Scientist: A leucine near the N-terminus of our target, a bacterial VOC domain-containing protein, sits among hydrophobic side chains from a 63-residue minibinder.

Target sequence: MAVDLYAGIPVSDYVRALDWYQRLFGSPPAFAAGGTEAVWELGEHRSMAVELRPDHAGHAVHTVVVDDLDTLVARIAARRLEPTTRETCPNGVLKATYHDPDGNEIGFGTPFRP

Starting binder: GYPNPARIRTEEKEVGFVVESKPGEEVSFVLSYDQEYILVRFYDKDMDVVRERIIYVEDLLNQ

This is the structural model for those sequences.
Amino acid sequence: MAVDLYAGIPVSDYVRALDWYQRLFGSPPAFAAGGTEAVWELGEHRSMAVELRPDHAGHAVHTVVVDDLDTLVARIAARRLEPTTRETCPNGVLKATYHDPDGNEIGFGTPFRP
Amino acid sequence: GYPNPARIRTEEKEVGFVVESKPGEEVSFVLSYDQEYILVRFYDKDMDVVRERIIYVEDLLNQ
Repeated sequence: MAVDLYAGIPVSDYVRALDWYQRLFGSPPAFAAGGTEAVWELGEHRSMAVELRPDHAGHAVHTVVVDDLDTLVARIAARRLEPTTRETCPNGVLKATYHDPDGNEIGFGTPFRP
Repeated sequence: GYPNPARIRTEEKEVGFVVESKPGEEVSFVLSYDQEYILVRFYDKDMDVVRERIIYVEDLLNQ
């Protein structure tokens, strides 16, 4: 049985969010349905779903572990998004945080190996 | 807490669930390689893991 997992990103304006997340992730969604849902696949069985849910918009606080933060941030900047914050944490971990138009937080980090 | 919705999808059904985070936490959802469970990690502002939860796929599918 194949299982797909989607982390939800509730938004108030679907068309606006599609544009924003295409810039963040660098591609159109892998699929979109009903004018209310769009999915990006970020890796093996790791997906995020933008969902039109005005009553919950802006509450998500997701983080994504990446290998090369500098390259990722540079590619996103080429698509005209800049992180809200970018920092080196006390333990040497690099982090860049983006906020979408509704206030959902999408962080990219290179956490210290567990 | 801050609601973080997620869902799983199989050929036969789709099941939603919500994980609450505390102020200052960020959340990561990762499906295990064998697809038996979802590892939920909560990170502080420094990307240290401060909490973890395991949610079994079978439990979600059987609710």

How should I read the comparisons?

Colleague: Every structure and binding effect we discuss is a computed prediction rather than a measurement. That leucine is target L5, in a strand that pairs with the binder's first strand. Each round compares one binder substitution with the baseline, meaning the best design so far.

Scientist: Round 1 is I8H. In the binder's first strand, I8 rests against target V3 and L5. What does histidine do?

Colleague: Predicted binding is much weaker, and the complex has no reliable arrangement. A polar ring probably cannot replace isoleucine among those hydrophobic side chains.

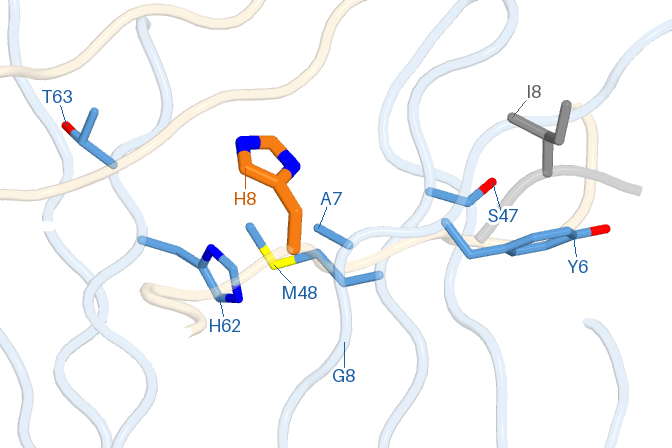
I8H is overlaid on the baseline pose near target Y6, A7 and H62, with the old side chain gray, the new one orange and target residues blue. These views use one predicted model apiece and draw its polar contacts as dashes; some don't hold up in repeat predictions, and the text doesn't count them.

Scientist: What about V27M, in the third strand? The backbone of V27 hydrogen-bonds to those of target V61 and T63.

Colleague: It comes out behind in the prediction, with the binder's placement uncertain. Methionine has the same backbone groups, but β-branched valine favors strands and may hold them in position better.

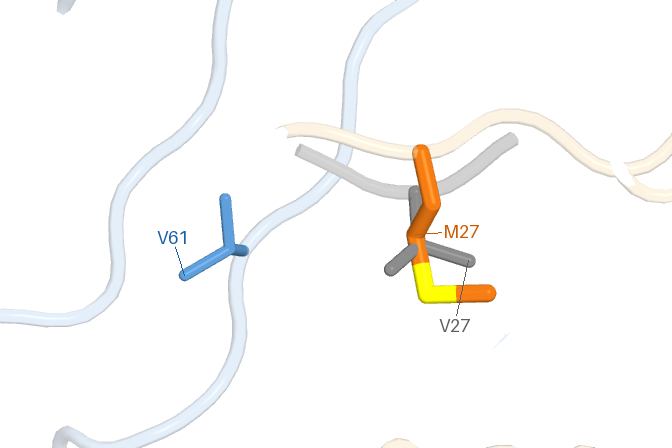
V27M is shown with target V61.

Scientist: Round 3 is K45M, at a loop lysine that only grazes target E87, C89 and K95.

Colleague: Predicted binding is essentially unchanged, so K45 stays. Methionine grazes the same residues, while binder M47 gains contact with target C89. Neither side chain at position 45 seems to contribute much.

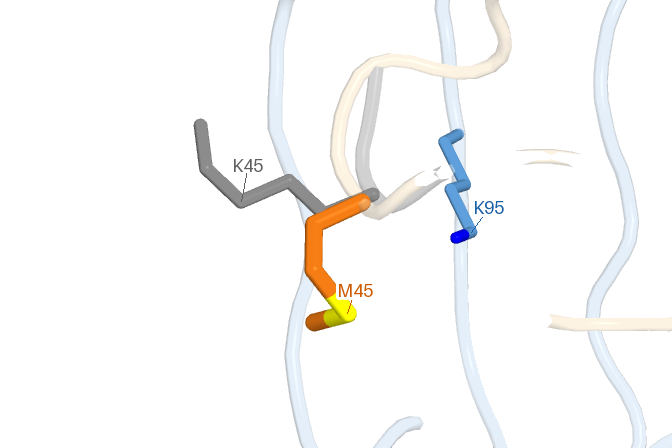
K45M appears beside target K95.

Scientist: And Y33H? That loop tyrosine has no consistent contact with the target.

Colleague: It scores about level with the baseline and is not kept. Histidine brushes target H45, and binder P3 loses contact with target H59. Position 33 looks peripheral.

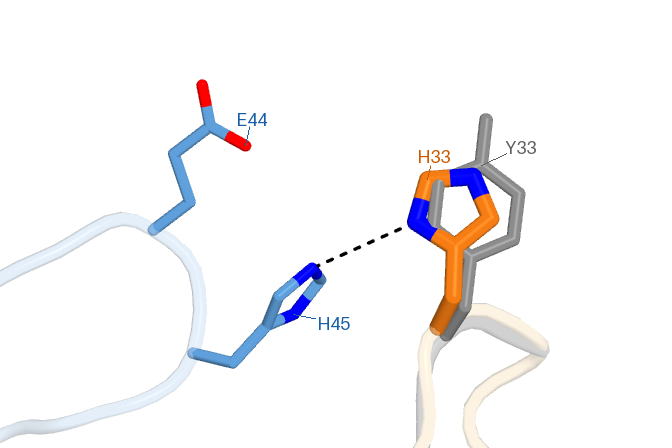
Y33H is drawn with target E44 and H45.

Scientist: Round 5 is F29R. From the third strand, F29 lies against target L5, A7 and H62.

Colleague: Predicted binding is sharply reduced, and no dependable complex emerges. The likely cost is placing a charge in a largely nonpolar patch, with little to compensate for the water it must shed.

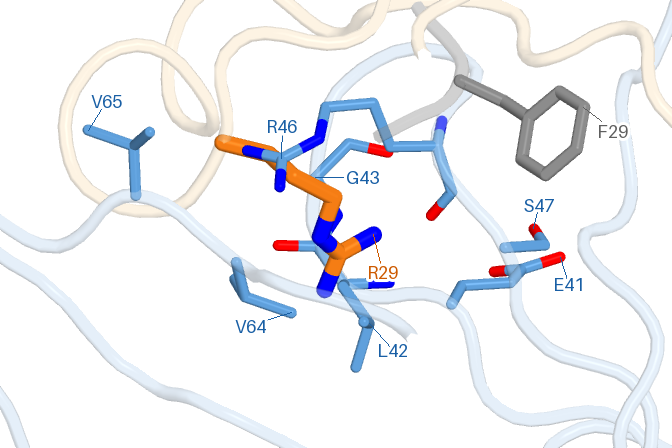
F29R is overlaid on the baseline pose near target L42, R46 and V65.

Scientist: In the first strand, N4 hydrogen-bonds to the backbone of target V61. How does N4Y fare?

Colleague: It scores far below the baseline, and the binder cannot be placed with confidence. Asparagine's short amide suits a nearby backbone group, whereas tyrosine probably loses that bond and crowds the site.

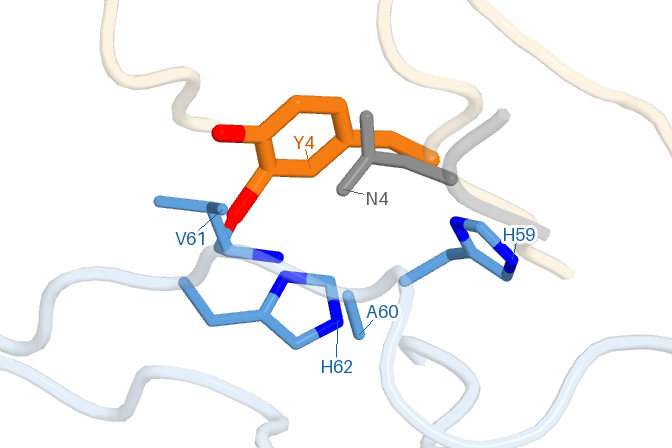
N4Y is shown with target H59, A60, V61 and H62.

Scientist: Round 7 is I38R, in the fourth strand, where isoleucine touches target L5.

Colleague: Predicted binding is far weaker, with no trustworthy pose. A long, charged side chain presumably disrupts the hydrophobic cluster around that leucine. The starting design is still the baseline.

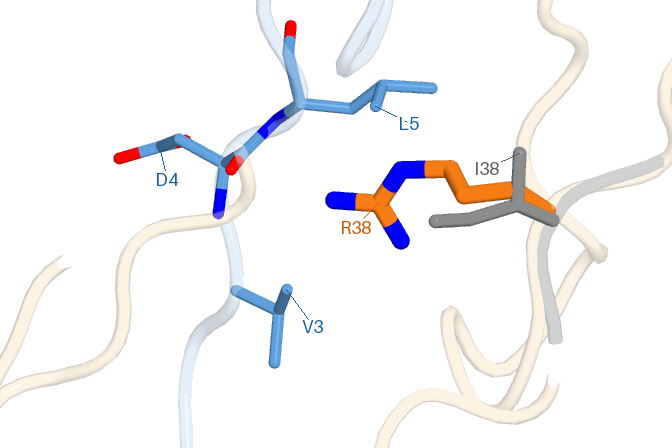
I38R is overlaid on the baseline pose beside target V3, D4 and L5.

Scientist: What happens with V30E? This third-strand valine makes only glancing contact with target L5.

Colleague: Predicted binding is improved, and V30E joins the baseline. Glutamate lightly touches target L5 and H45. An acid near histidine could be favorable, but such faint contacts do not really explain the gain.

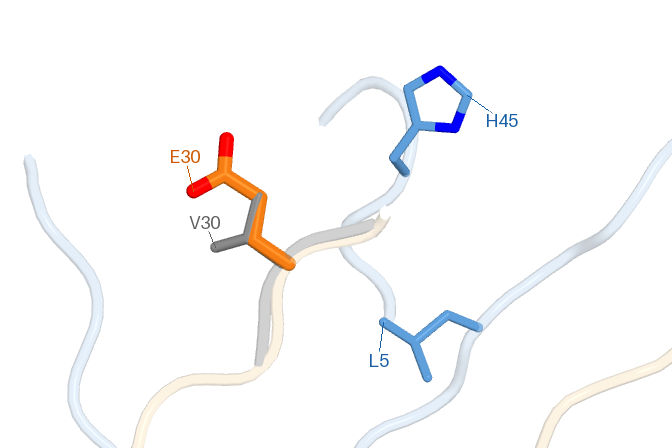
V30E appears with target L5 and H45.

Scientist: Round 9 is D48N, at a loop aspartate that hydrogen-bonds to target N91.

Colleague: It comes out ahead in the prediction, so the baseline now carries V30E and D48N. Asparagine keeps the bond to N91. A neutral amide may make it at a lower cost in lost hydration than a charged carboxylate.

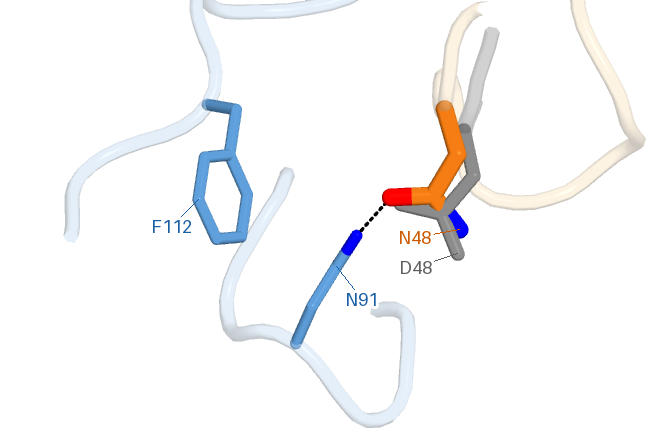
D48N is drawn with target N91 and F112.

Scientist: How about E26D, in the third strand? E26 touches target V61, T63 and the like-charged E105, hydrogen-bonds to T63 and forms a salt bridge with K95.

Colleague: Predicted binding is reduced. Aspartate keeps the salt bridge and touches T63, but loses the hydrogen bond and the packing against V61 and E105, while staying near E105's charge. Elsewhere, binder K45 gains a backbone hydrogen bond to target K95, and binder P3 leaves target H59. Glutamate's extra reach appears to matter.

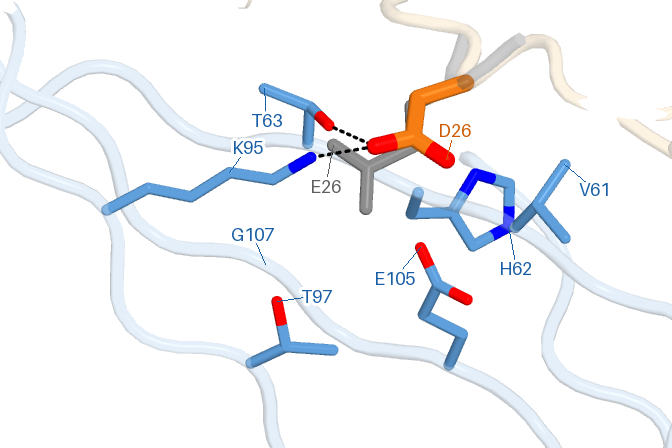
E26D is shown with target V61, T63, K95 and E105.

Scientist: Round 11 is Q35G. This loop glutamine leans on target V3 and hydrogen-bonds to its backbone.

Colleague: The variant falls far behind in the prediction. Glycine hardly reaches V3, although binder L61 gains contact with target M1. Removing the side chain probably costs both the bond and the packing, and may loosen the loop.

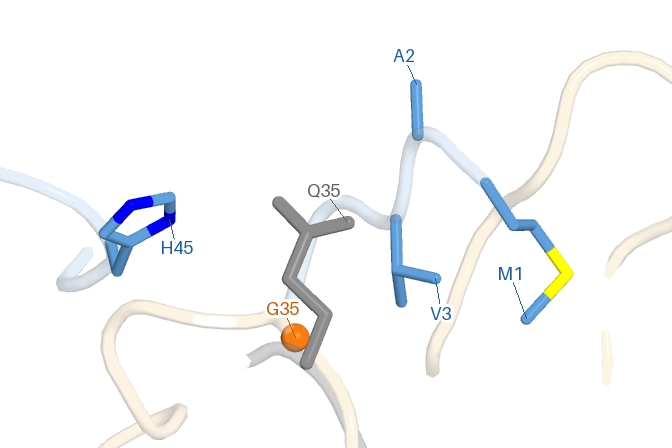
Q35G appears with target M1, A2, V3 and H45.

Scientist: And T10N, at a loop threonine that sits against target M1?

Colleague: It scores below the baseline. Asparagine still touches M1, but binder R7 loses its packing against target Y6. Threonine's branched shape may help position the end of the paired strand.

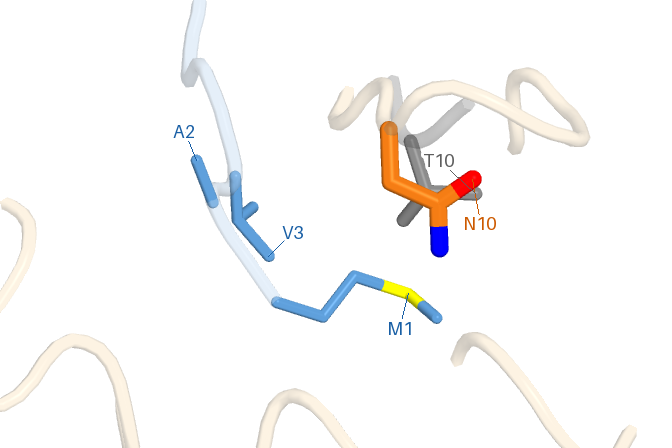
T10N is drawn beside target M1, A2 and V3.

Scientist: Round 13 is I38F, again at the isoleucine touching target L5.

Colleague: Predicted binding is weaker. Phenylalanine maintains the contact, binder F29 also meets L5, and binder K45 adds a backbone hydrogen bond to target K95, so the contacts do not explain the loss. Taken with I38R, it suggests that this position needs a particular shape as well as hydrophobicity.

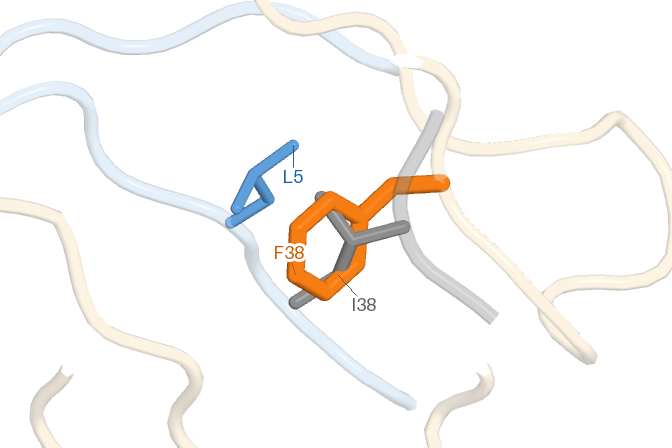
I38F is shown with target L5.

Scientist: What does A6S do? In the first strand, binder A6 only skims target Y6, A7 and G8.

Colleague: It comes out behind in the prediction. Serine hydrogen-bonds to the G8 backbone, and binder K45 makes its backbone bond to target K95. However, binder P5 and E26 lose packing against target G8 and V61, respectively. Accommodating the hydroxyl may disturb the fit more than its bond repays.

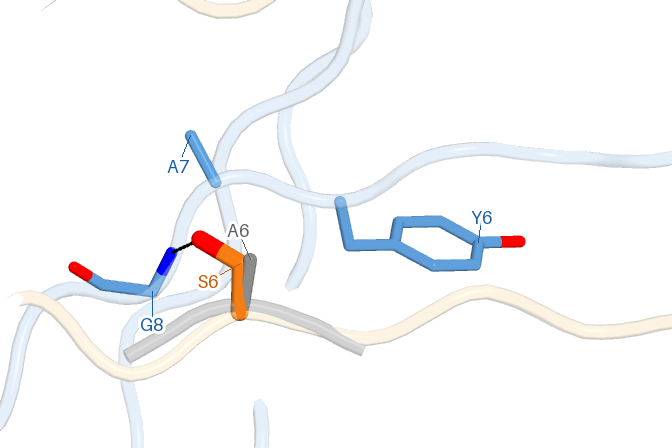
A6S appears alongside target Y6, A7 and G8.

Scientist: Round 15 is F29V. In the current baseline, the ring contacts target A7 and H62.

Colleague: Predicted binding is reduced. Valine touches target L5 and A7 but not H62. Binder P3, R7 and E26 lose packing against target H59, E37 and V61, respectively, though binder K45 bonds to target K95 and binder L61 meets target M1. Valine likely suits this patch better than arginine, yet is too small to replace the ring.

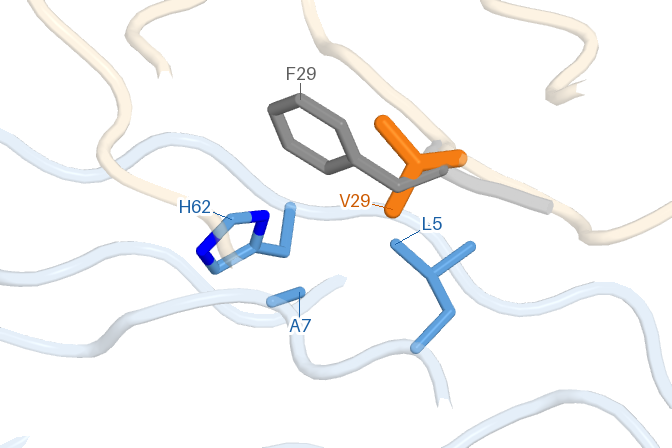
F29V is drawn with target L5, A7 and H62.

Scientist: And E11V, at a loop glutamate that just brushes target A2?

Colleague: Predicted binding is about the same, and E11 stays. Valine brushes A2 too, and the backbone bond from binder K45 to target K95 appears again. Position 11 probably lies too far out for its chemistry to matter much.

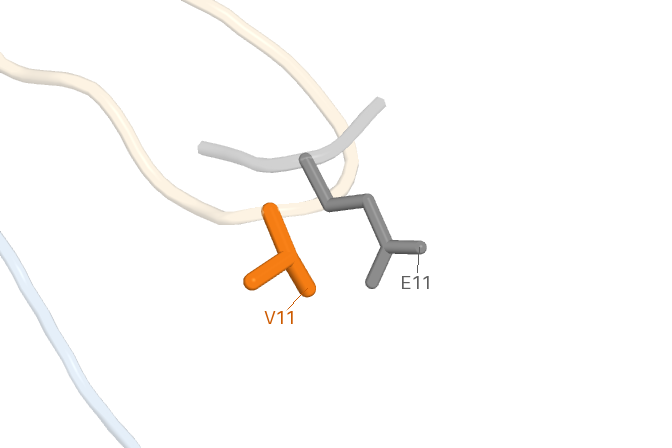
E11V is shown with no target residue near enough to draw.

Scientist: Round 17 is R7K, in the first strand. R7 pairs backbone to backbone with target Y6, lies against Y6, E37 and E51, and forms salt bridges with those glutamates.

Colleague: Predicted binding is stronger, and R7K joins V30E and D48N in the baseline. Lysine keeps the Y6 interactions and the salt bridges, without packing against the glutamates. Its slimmer tip may supply the charge with less crowding, though the contacts leave the reason open.

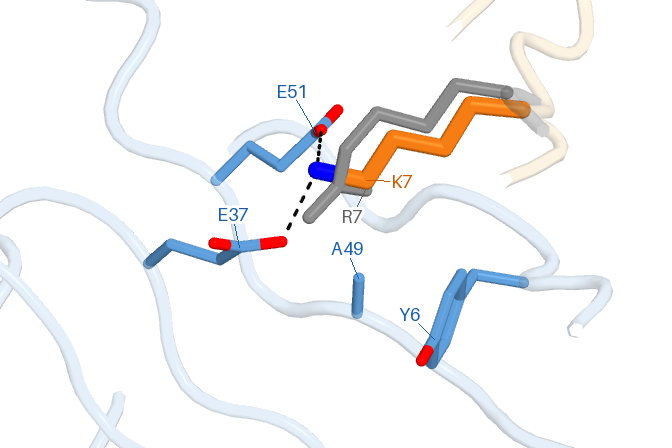
R7K appears with target Y6, E37, A49 and E51.

Scientist: In the binder's helix, V57 rests on target V3. How does V57W compare?

Colleague: It scores far below the baseline. Tryptophan reaches target M1 as well as V3, while binder Q35 loses its packing against V3. The bulky ring probably disturbs the fit around the target's N-terminus.

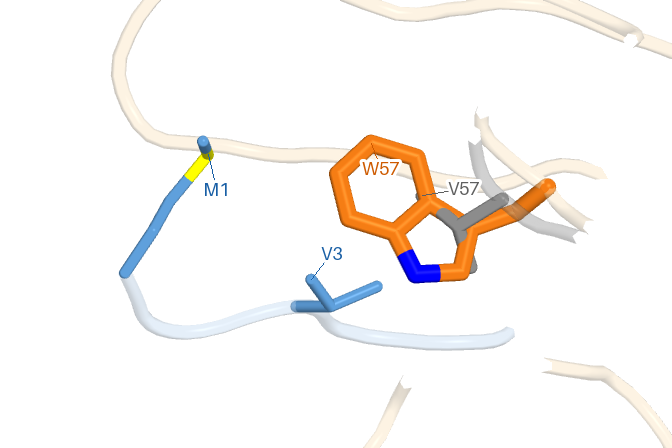
V57W is drawn with target M1 and V3.

Scientist: Round 19 is Q35F, at the glutamine that touches target V3 and bonds to its backbone.

Colleague: Predicted binding is weaker. Phenylalanine lies against target A2, V3 and H45, but the hydrogen bond is gone and binder V57 loses contact with V3. Since glycine fares badly here too, the amide seems important, and packing may compensate only in part.

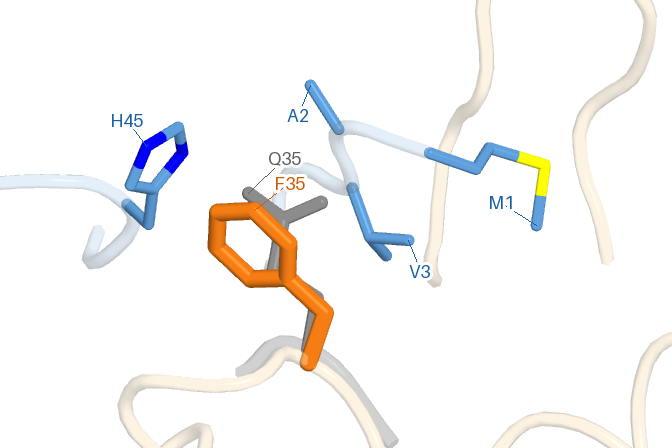
Q35F is shown with target M1, A2, V3 and H45.

Scientist: Which design ranks highest overall?

Colleague: The one carrying R7K, V30E and D48N. Its predicted binding is much stronger than the starting design's, and its interface is modelled with confidence.

Final binder: GYPNPAKIRTEEKEVGFVVESKPGEEVSFELSYDQEYILVRFYDKDMNVVRERIIYVEDLLNQ

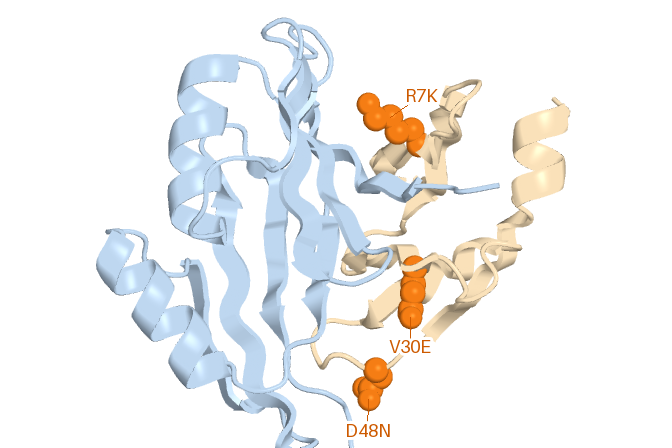
The whole final complex has the target in pale blue and the binder in pale orange, with side chains that differ from the start as orange spheres.

Scientist: So what does this target want from a binder?

Colleague: The predictions favor an interface built on strand pairing. Binder positions 5, 7 and 9 pair with target G8, Y6 and D4, while binder V27 pairs with target V61 and T63. Around those pairings, they prefer alanine at 6, threonine at 10 and valine at 27. The amides of binder N4 and Q35 add hydrogen bonds to the target backbone.

They also favor closely fitted hydrophobic side chains: binder I8, I38 and V57 around target V3 and L5, and the ring of binder F29 against target A7 and H62. Binder F17 and L31 contribute to that packing, though neither is varied here. Among the polar positions, the preferences are lysine at 7 for target E37 and E51, glutamate at 26 for target T63 and K95, and neutral asparagine at 48 for target N91. Glutamate at 30 is favored for less clear reasons.

The predictions argue against putting charges or polar rings into the hydrophobic cluster, enlarging its snug side chains, shortening binder E26 or F29, and removing the amides that bond to the target backbone. Binder loop positions 11, 33 and 45 look tolerant, each on the evidence of a single substitution. Throughout, the predictions favor preserving the fit of neighboring residues over adding a contact at their expense.